The target was RaiA, a ribosome-associated translation inhibitor from Microvirga. Its site had two parts: strands carrying an exposed hydrophobic patch, and a neighbouring helical surface rich in arginine and lysine.

Target sequence: MKLNGTGTPIKINGTNIDLGEALPHKVQEELLHIVETHFGRLNHATVGFTRDGHWYCCTINVQVGNLKMIVAEASAGDCHQAFDQALAKIGRQLHRRSRRVVDTTRREASAPALA

Starting binder: PSPTERAIMAVEAQIRGLEEQLAVLTAQMYAAWARNGGDEGSPDAQRIAQLMIRLNDELDALQTILEELEEELERERNQ

The two are predicted to dock like this:
């Protein structure tokens, strides 16, 4: 089903930084994909870029499902790298919870009751 | 249990503790947004976000340690 594309749920901000044309497109495509394909429905997200000296910092806040929130931040020598690193953190946060639910073999291997 | 199994249990307890703290911070973030009309940039919201970022970075580090311990335990079983 397609809504009347009145805007993406992703806001992208850059403080005193020219993001160019490619980075905003990359952010929208990659963030939406990782959230909706693997972890749930994206309700809203904000991606902010700031500069601190020689470093660029990317902060990602995503709201998924019912009242779930995932926040990550990374710094790098350019905005694309900072985004890639922050996005990787978002993916690991979501994936980590699913892995704990499925890991029944760890429960058997680690059960202290055998002692 | 083996020393490796005890280490795994300790790391898992640390992870659960951080997850509980993150759940509390998430509720506090939504409360801060409600008080500020949905403003994600308010000082309170920014402060809570920074705490959540730090705890999630620690969780990532603990998860890496846990994976290393799980690999060690698997090697011990295959001797």

No affinity was measured, and all structures and outcomes here are computed predictions.

The binder began as two helices joined by a loop. Its Met29, Tyr30, Trp33 and Met52 gathered around target Met69, while its Asp57 and Asp60 paired with the basic surface. Each step was made on, and compared with, the reference, meaning the best design so far.

Step 1 introduced p.Pro1Met at the binder's N-terminus, where proline had no stable target contact. Computationally, the variant compared favorably with the starting design and became the reference. Met1 made no lasting contact either, and binder Asn56 stopped packing against target Gln93, so the contacts did not explain the gain.

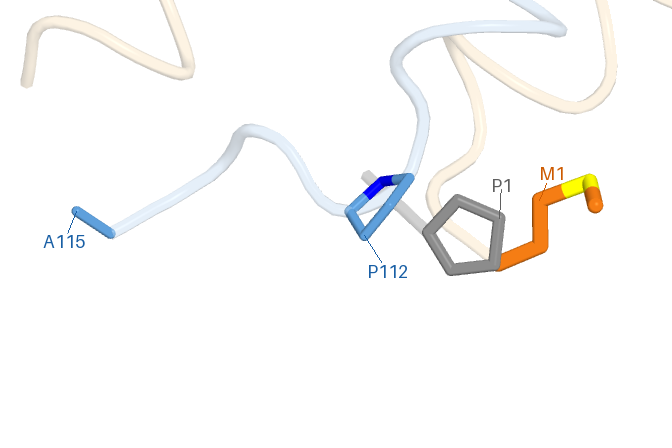
The p.Pro1Met substitution, with the old side chain gray, the new one orange, and target Pro112 and Ala115 blue. Throughout, dashed lines are the polar contacts of just the one model drawn; a bond that most other predictions lack is treated as absent in the text.

Step 2 was p.Ala31Glu + p.Gln63Glu. Ala31, in the first helix, had no regular partner; binder Gln63, in the second, hydrogen-bonded to target Gln93 and lay against Arg96. Benchmarked against the reference, the variant ranked far lower for predicted binding. Glu31 found no partner, Glu63 formed a salt bridge with Arg96 but lacked the Gln93 bond, and binder Gln50 lost its bond to target Glu73. The new charge pair apparently could not offset the other changes.

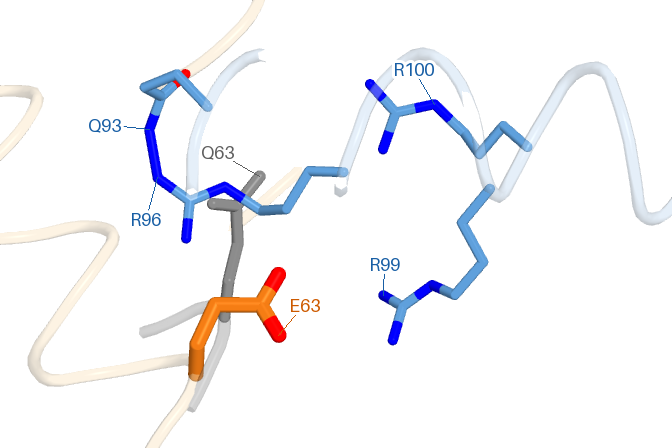
The p.Gln63Glu substitution beside target Gln93, Arg96, Arg99 and Arg100.

Step 3 made p.Trp33Ser + p.Met52Trp. Trp33 had rested on target Gln63 and Met69, and Met52 on target Met69 and Val71. On this prediction, the pair would make binding far weaker. The variant could not be placed reliably on the target. Removing a large ring on one side of Met69 while adding one on the other may have spoiled the fit.

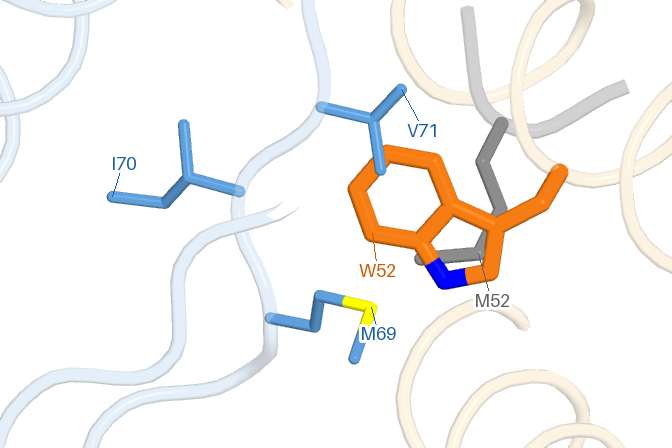
The p.Met52Trp substitution with target Met69, Ile70 and Val71.

Step 4 tested p.Ile15Gln + p.Ile53Arg. Ile15, in the first helix, only grazed target Arg100, whereas Ile53, in the second, lay across target Val71, Ala72 and Glu73. With both present, the binder's hold was expected to loosen greatly. No dependable binding arrangement emerged. A long, charged arginine plausibly suited the strand surface poorly, although its effect was not isolated.

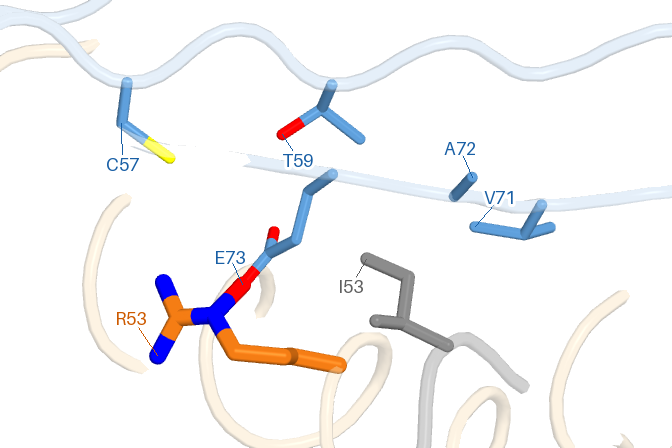
The p.Ile53Arg substitution near target Val71, Ala72 and Glu73.

Step 5 brought p.Glu19Ile + p.Tyr30Gly into the first helix. Glu19 had formed a salt bridge with target Arg100; Tyr30 had covered target Gln63, Leu67 and Met69, hydrogen-bonding to the glutamine. The prediction was logged as far worse than the reference. Ile19 touched Arg100 without pairing with its charge, and Gly30 scarcely reached Met69. Losing both the ring and the salt bridge probably outweighed some new packing elsewhere.

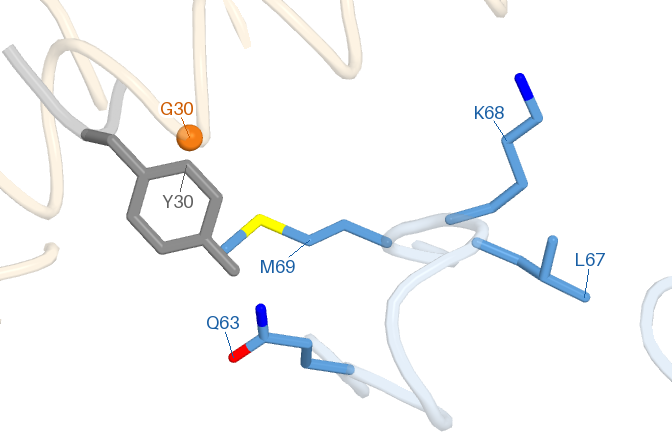
The p.Tyr30Gly substitution facing target Gln63, Leu67, Lys68 and Met69.

Step 6 placed p.Ile53Val + p.Asn56Tyr in the second helix. Ile53 had contacted target Val71 through Glu73, and Asn56 had hydrogen-bonded to the Val71 backbone. In the computation, this binder bound far more favorably than the reference and replaced it. Val53 kept the same partners. Tyr56 packed against target Ile70, Val71 and Gln93 and hydrogen-bonded to Arg97 and the Met69 backbone. Spanning strand and helix seemed the likely benefit, though this step alone could not apportion credit.

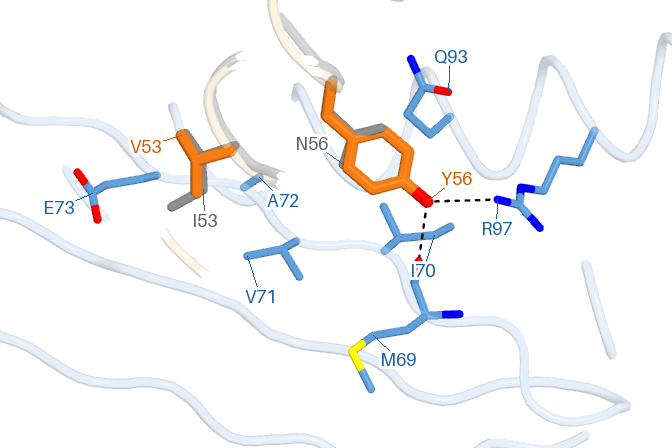
The p.Ile53Val + p.Asn56Tyr pair with target Met69 through Glu73, Gln93 and Arg97.

Step 7 combined p.Leu18Ile + p.Trp33Tyr in the first helix. Leu18 had no persistent target contact, and Trp33 sat on target Gln63 and Met69. Set against the new reference, the variant ranked about equally for predicted binding and was not kept. Ile18 stayed unengaged, while Tyr33 retained Met69 and traded the Gln63 packing for a hydrogen bond to target Asn61.

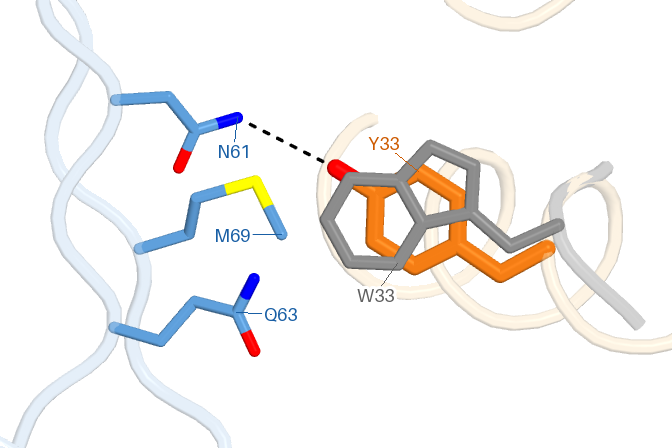
The p.Trp33Tyr substitution among target Asn61, Gln63 and Met69.

Step 8 took p.Trp33Tyr alone, again replacing the ring that lay on target Gln63 and Met69. As modelled, it would leave binding essentially unchanged, so Trp33 stayed. Tyr33 again touched Met69 and bonded to Asn61. Either aromatic residue seemed adequate here, which also suggested that p.Leu18Ile had been neutral.

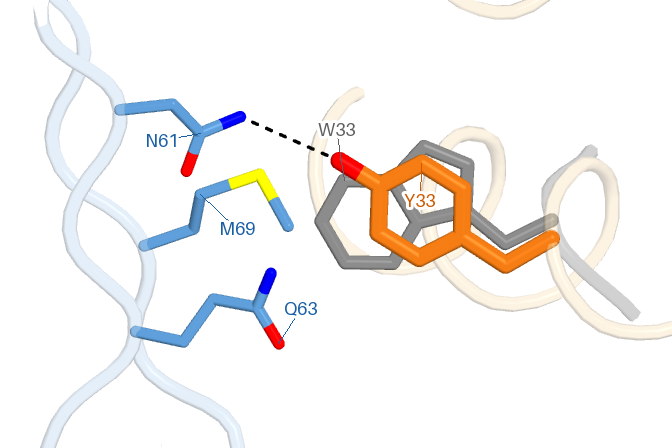
The single p.Trp33Tyr substitution with target Asn61, Gln63 and Met69.

Step 9 introduced p.Glu5Tyr early in the first helix, where glutamate had no regular target partner. With tyrosine present, the binder's hold was predicted to stay about the same, and the reference stood. Tyr5 reached target Ala111 and Pro112, while binder Glu70 came near the like-charged target Asp103. Packing so far from the main site may have been worth little.

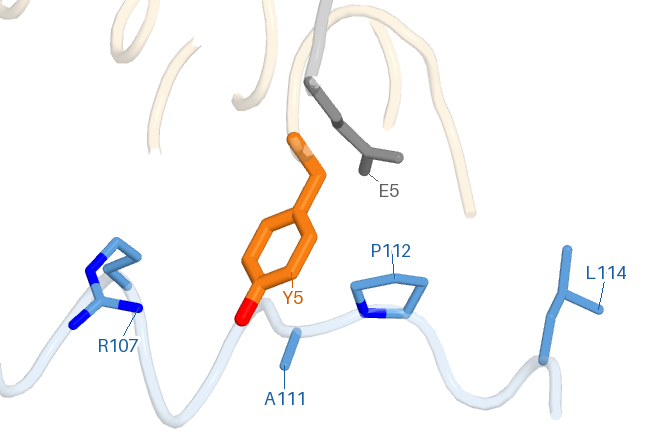
The p.Glu5Tyr substitution near target Arg107, Ala111, Pro112 and Leu114.

Step 10 was p.Glu12Tyr + p.Tyr56Leu. Glu12, in the first helix, had paired with target Arg107, and Tyr56 had linked the target's strand and helix. The computed result went down as far worse than the reference. Tyr12 had no stable contact. Leu56 kept target Ile70 and Val71 but lost Gln93 and the hydrogen bonds. Leucine's shorter reach was a plausible cause, confounded here by the missing salt bridge.

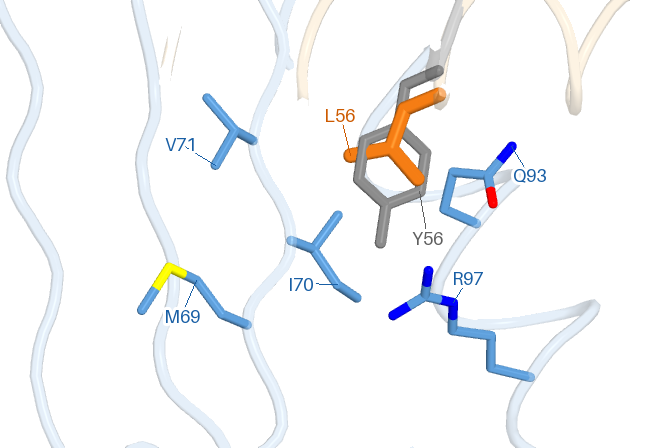
The p.Tyr56Leu substitution with target Met69, Ile70, Val71, Gln93 and Arg97.

Step 11 made p.Glu19Asp, shortening the acid that paired with target Arg100. Computationally, the variant bound comparably to the reference and was not adopted. Asp19 preserved the salt bridge, although binder Thr26 slipped off target Met69. The flexible arginine could presumably accommodate either acid.

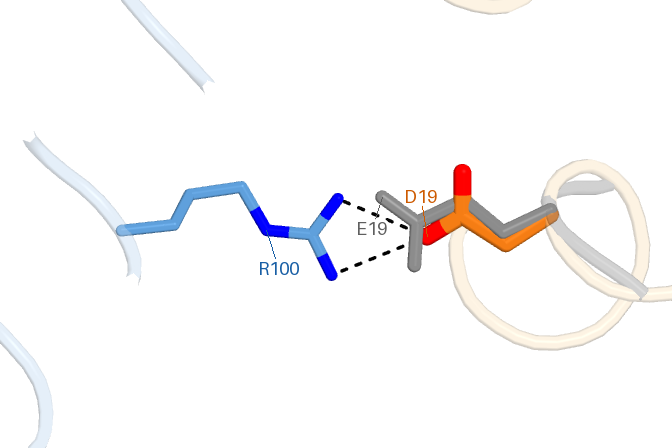
The p.Glu19Asp substitution opposite target Arg100.

Step 12 tested p.Asp60Trp in the second helix, where aspartate formed salt bridges with target Arg92 and Arg96. Compared with the reference, the variant ranked lower for predicted binding. Trp60 leaned on Arg92, but the salt bridges disappeared, as did the hydrogen bonds from binder Gln63 and Thr64 to Arg96. The acid had probably held that arginine in position for its neighbours.

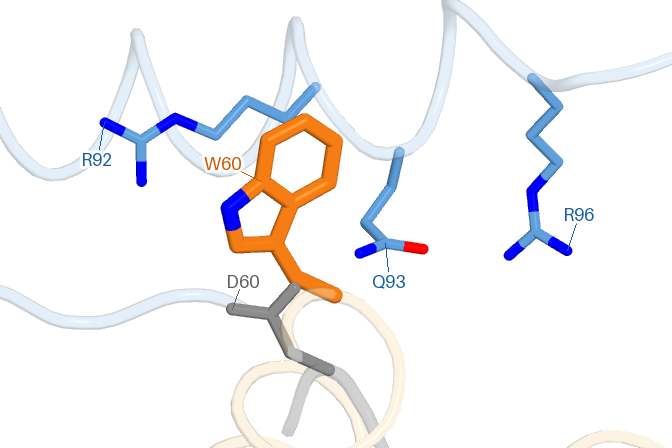
The p.Asp60Trp substitution beside target Arg92, Gln93 and Arg96.

Step 13 applied p.Met52Gln + p.Asp57Val to the second helix. Met52 had nestled against target Met69 and Val71, and Asp57 had paired with target Lys89. By this prediction, binding would become far weaker. The modelled complex was too uncertain for contacts to be read. Putting a polar group on the hydrophobic patch and removing an acid beside lysine could each have contributed.

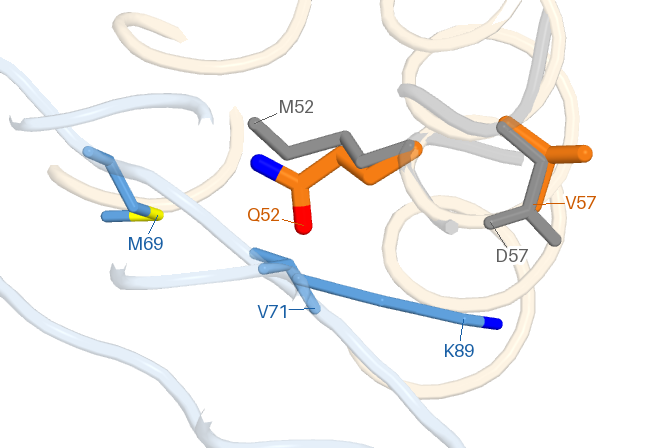
The p.Met52Gln + p.Asp57Val variant laid onto the reference pose, with target Met69, Val71 and Lys89.

Step 14 made p.Glu12His + p.Glu70Phe, replacing an acid on each helix that paired with target Arg107. With both in place, the binder was expected to hold about as before, and the reference was retained. Neither new residue engaged the target consistently. The Arg107 salt bridges thus looked dispensable, pointing to p.Tyr56Leu as the likelier source of the loss in step 10.

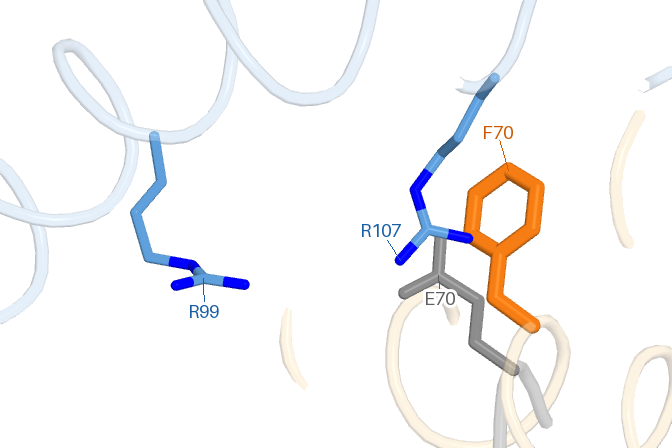
The p.Glu70Phe substitution near target Arg99 and Arg107.

Step 15 was p.Thr26Tyr + p.Glu70Tyr. Thr26, in the first helix, had touched target Met69, and Glu70 had paired with target Arg107. The prediction was entered as worse than the reference. Tyr70 had no steady partner. Tyr26 contacted target Lys68 and Met69 and bonded to the Met69 backbone, but binder Tyr30 lost target Leu67 and binder Trp33 lost target Gln63. The larger ring may have won its contacts by displacing its neighbours.

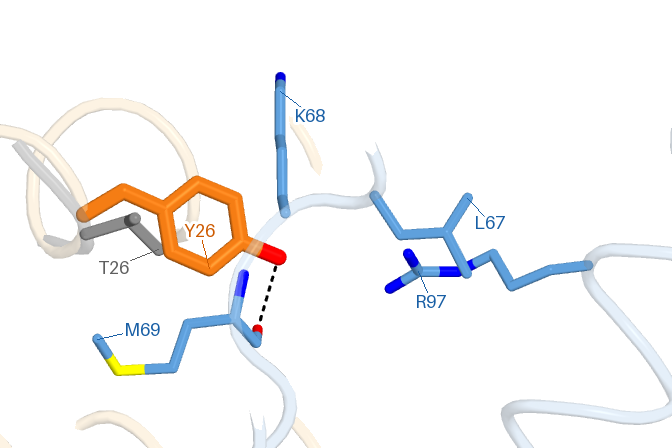
The p.Thr26Tyr substitution with target Leu67, Lys68, Met69 and Arg97.

Step 16 tested p.Val53Ile + p.Tyr56Phe. Val53 lay on target Val71 through Glu73, while Tyr56 combined ring packing with hydrogen bonds to target Met69 and Arg97. In the calculation, the variant bound comparably to the reference, which stayed. Ile53 kept the same partners, and Phe56 packed against target Met69, Ile70, Val71 and Gln93 without hydrogen bonds. The gain in step 6 therefore seemed to come mainly from the aromatic ring, with neither its hydroxyl nor Val53 required.

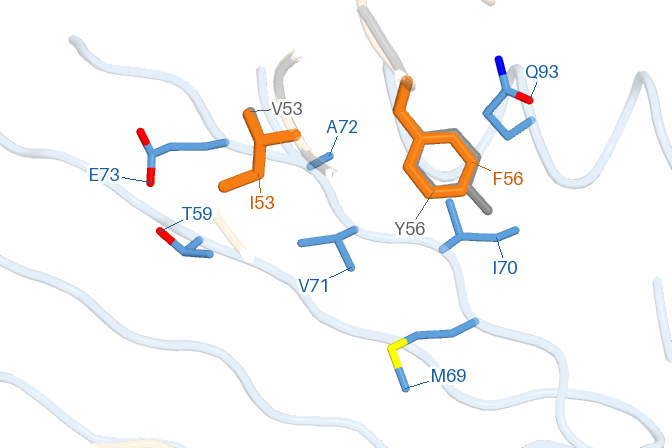
The p.Val53Ile + p.Tyr56Phe pair with target Met69 through Glu73 and Gln93.

Step 17 introduced p.Gln63Met, at the binder glutamine that hydrogen-bonded to target Gln93 and Arg96. Benchmarked against the reference, it ranked lower for computed binding. Met63 still lay against Arg96 but made neither bond, and binder Thr64 lost its own bond to that arginine. A new backbone hydrogen bond from binder Tyr56 to Gln93 apparently did not compensate.

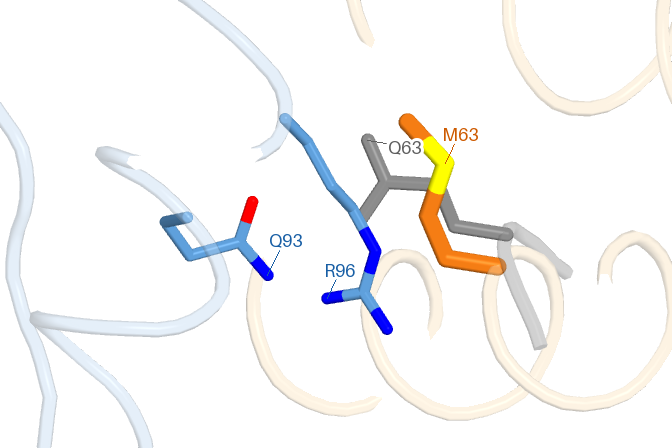
The p.Gln63Met substitution beside target Gln93 and Arg96.

Step 18 made p.Met52Val, where methionine had spanned target Met69 and Val71. On this prediction, the substitution would make binding far weaker. Val52 reached only Val71. Binder Met29 gained contact with Val71, but binder Tyr30, Trp33 and Glu40 lost target Leu67, Gln63 and His44, respectively. The short, branched side chain seemingly unsettled the whole cluster on the strands.

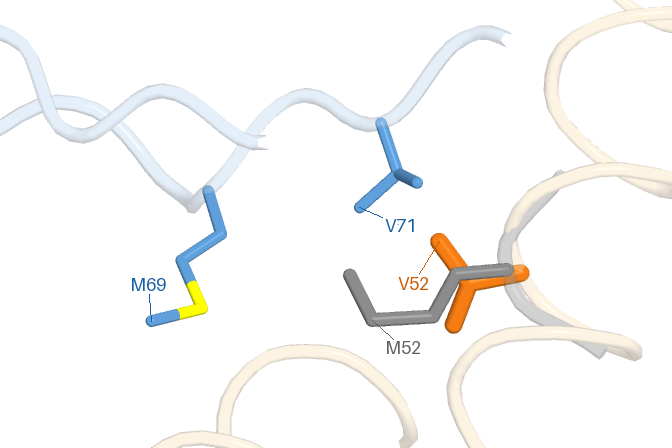
The p.Met52Val substitution facing target Met69 and Val71.

Step 19 tested p.Thr26Trp, at the threonine adjoining target Met69. With tryptophan present, the binder's hold was predicted to loosen greatly. No trustworthy placement was found, leaving no contacts to explain the result. Together with step 15, it suggested that position 26 had little room for a ring.

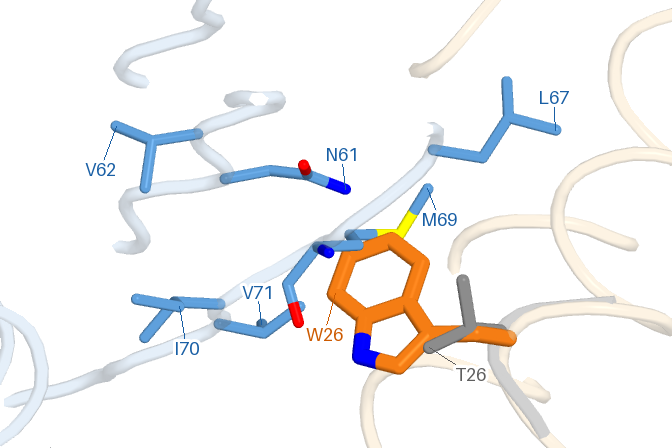
The p.Thr26Trp variant laid onto the reference pose, with target Leu67, Met69, Ile70 and Val71.

The best design overall carried p.Pro1Met + p.Ile53Val + p.Asn56Tyr. It ranked far above the start for predicted binding, and its interface was modelled with confidence.

Final binder: MSPTERAIMAVEAQIRGLEEQLAVLTAQMYAAWARNGGDEGSPDAQRIAQLMVRLYDELDALQTILEELEEELERERNQ

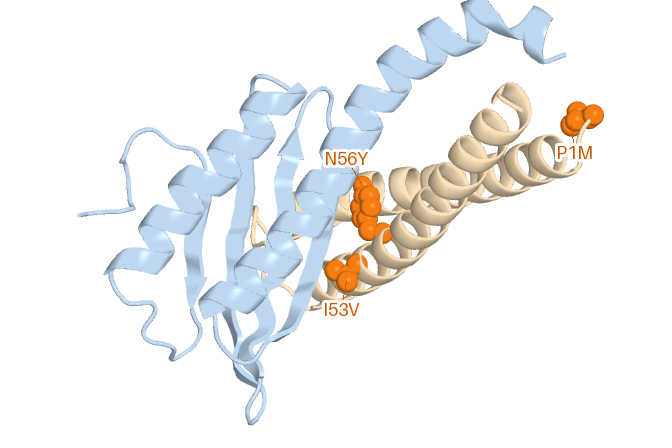
The final complex, with the target pale blue, the binder pale orange, and side chains that differ from the start as orange spheres.

On the strands, the predictions favored a closely fitted hydrophobic cluster around target Met69 and Val71. Binder position 52 did best with long, flexible methionine, position 53 accepted valine or isoleucine, and position 33 accepted tryptophan or tyrosine. Position 26 favored small threonine over rings, and Tyr30 looked worth keeping, although it was never changed alone. At position 56, the predictions favored tyrosine or phenylalanine, whose rings reached from target Ile70 and Val71 across to Gln93.

On the helical surface, they favored binder Asp60 and Gln63 in a polar network with target Arg92, Gln93 and Arg96. Either acid served at binder position 19, the value of binder Asp57 was not isolated, and the outlying salt bridges to target Arg107 appeared optional. The predictions argued against crowding or hollowing out the cluster around Met69, against exchanging the central polar residues for hydrophobic ones and, less certainly, against putting polar or charged side chains at binder positions 52 and 53.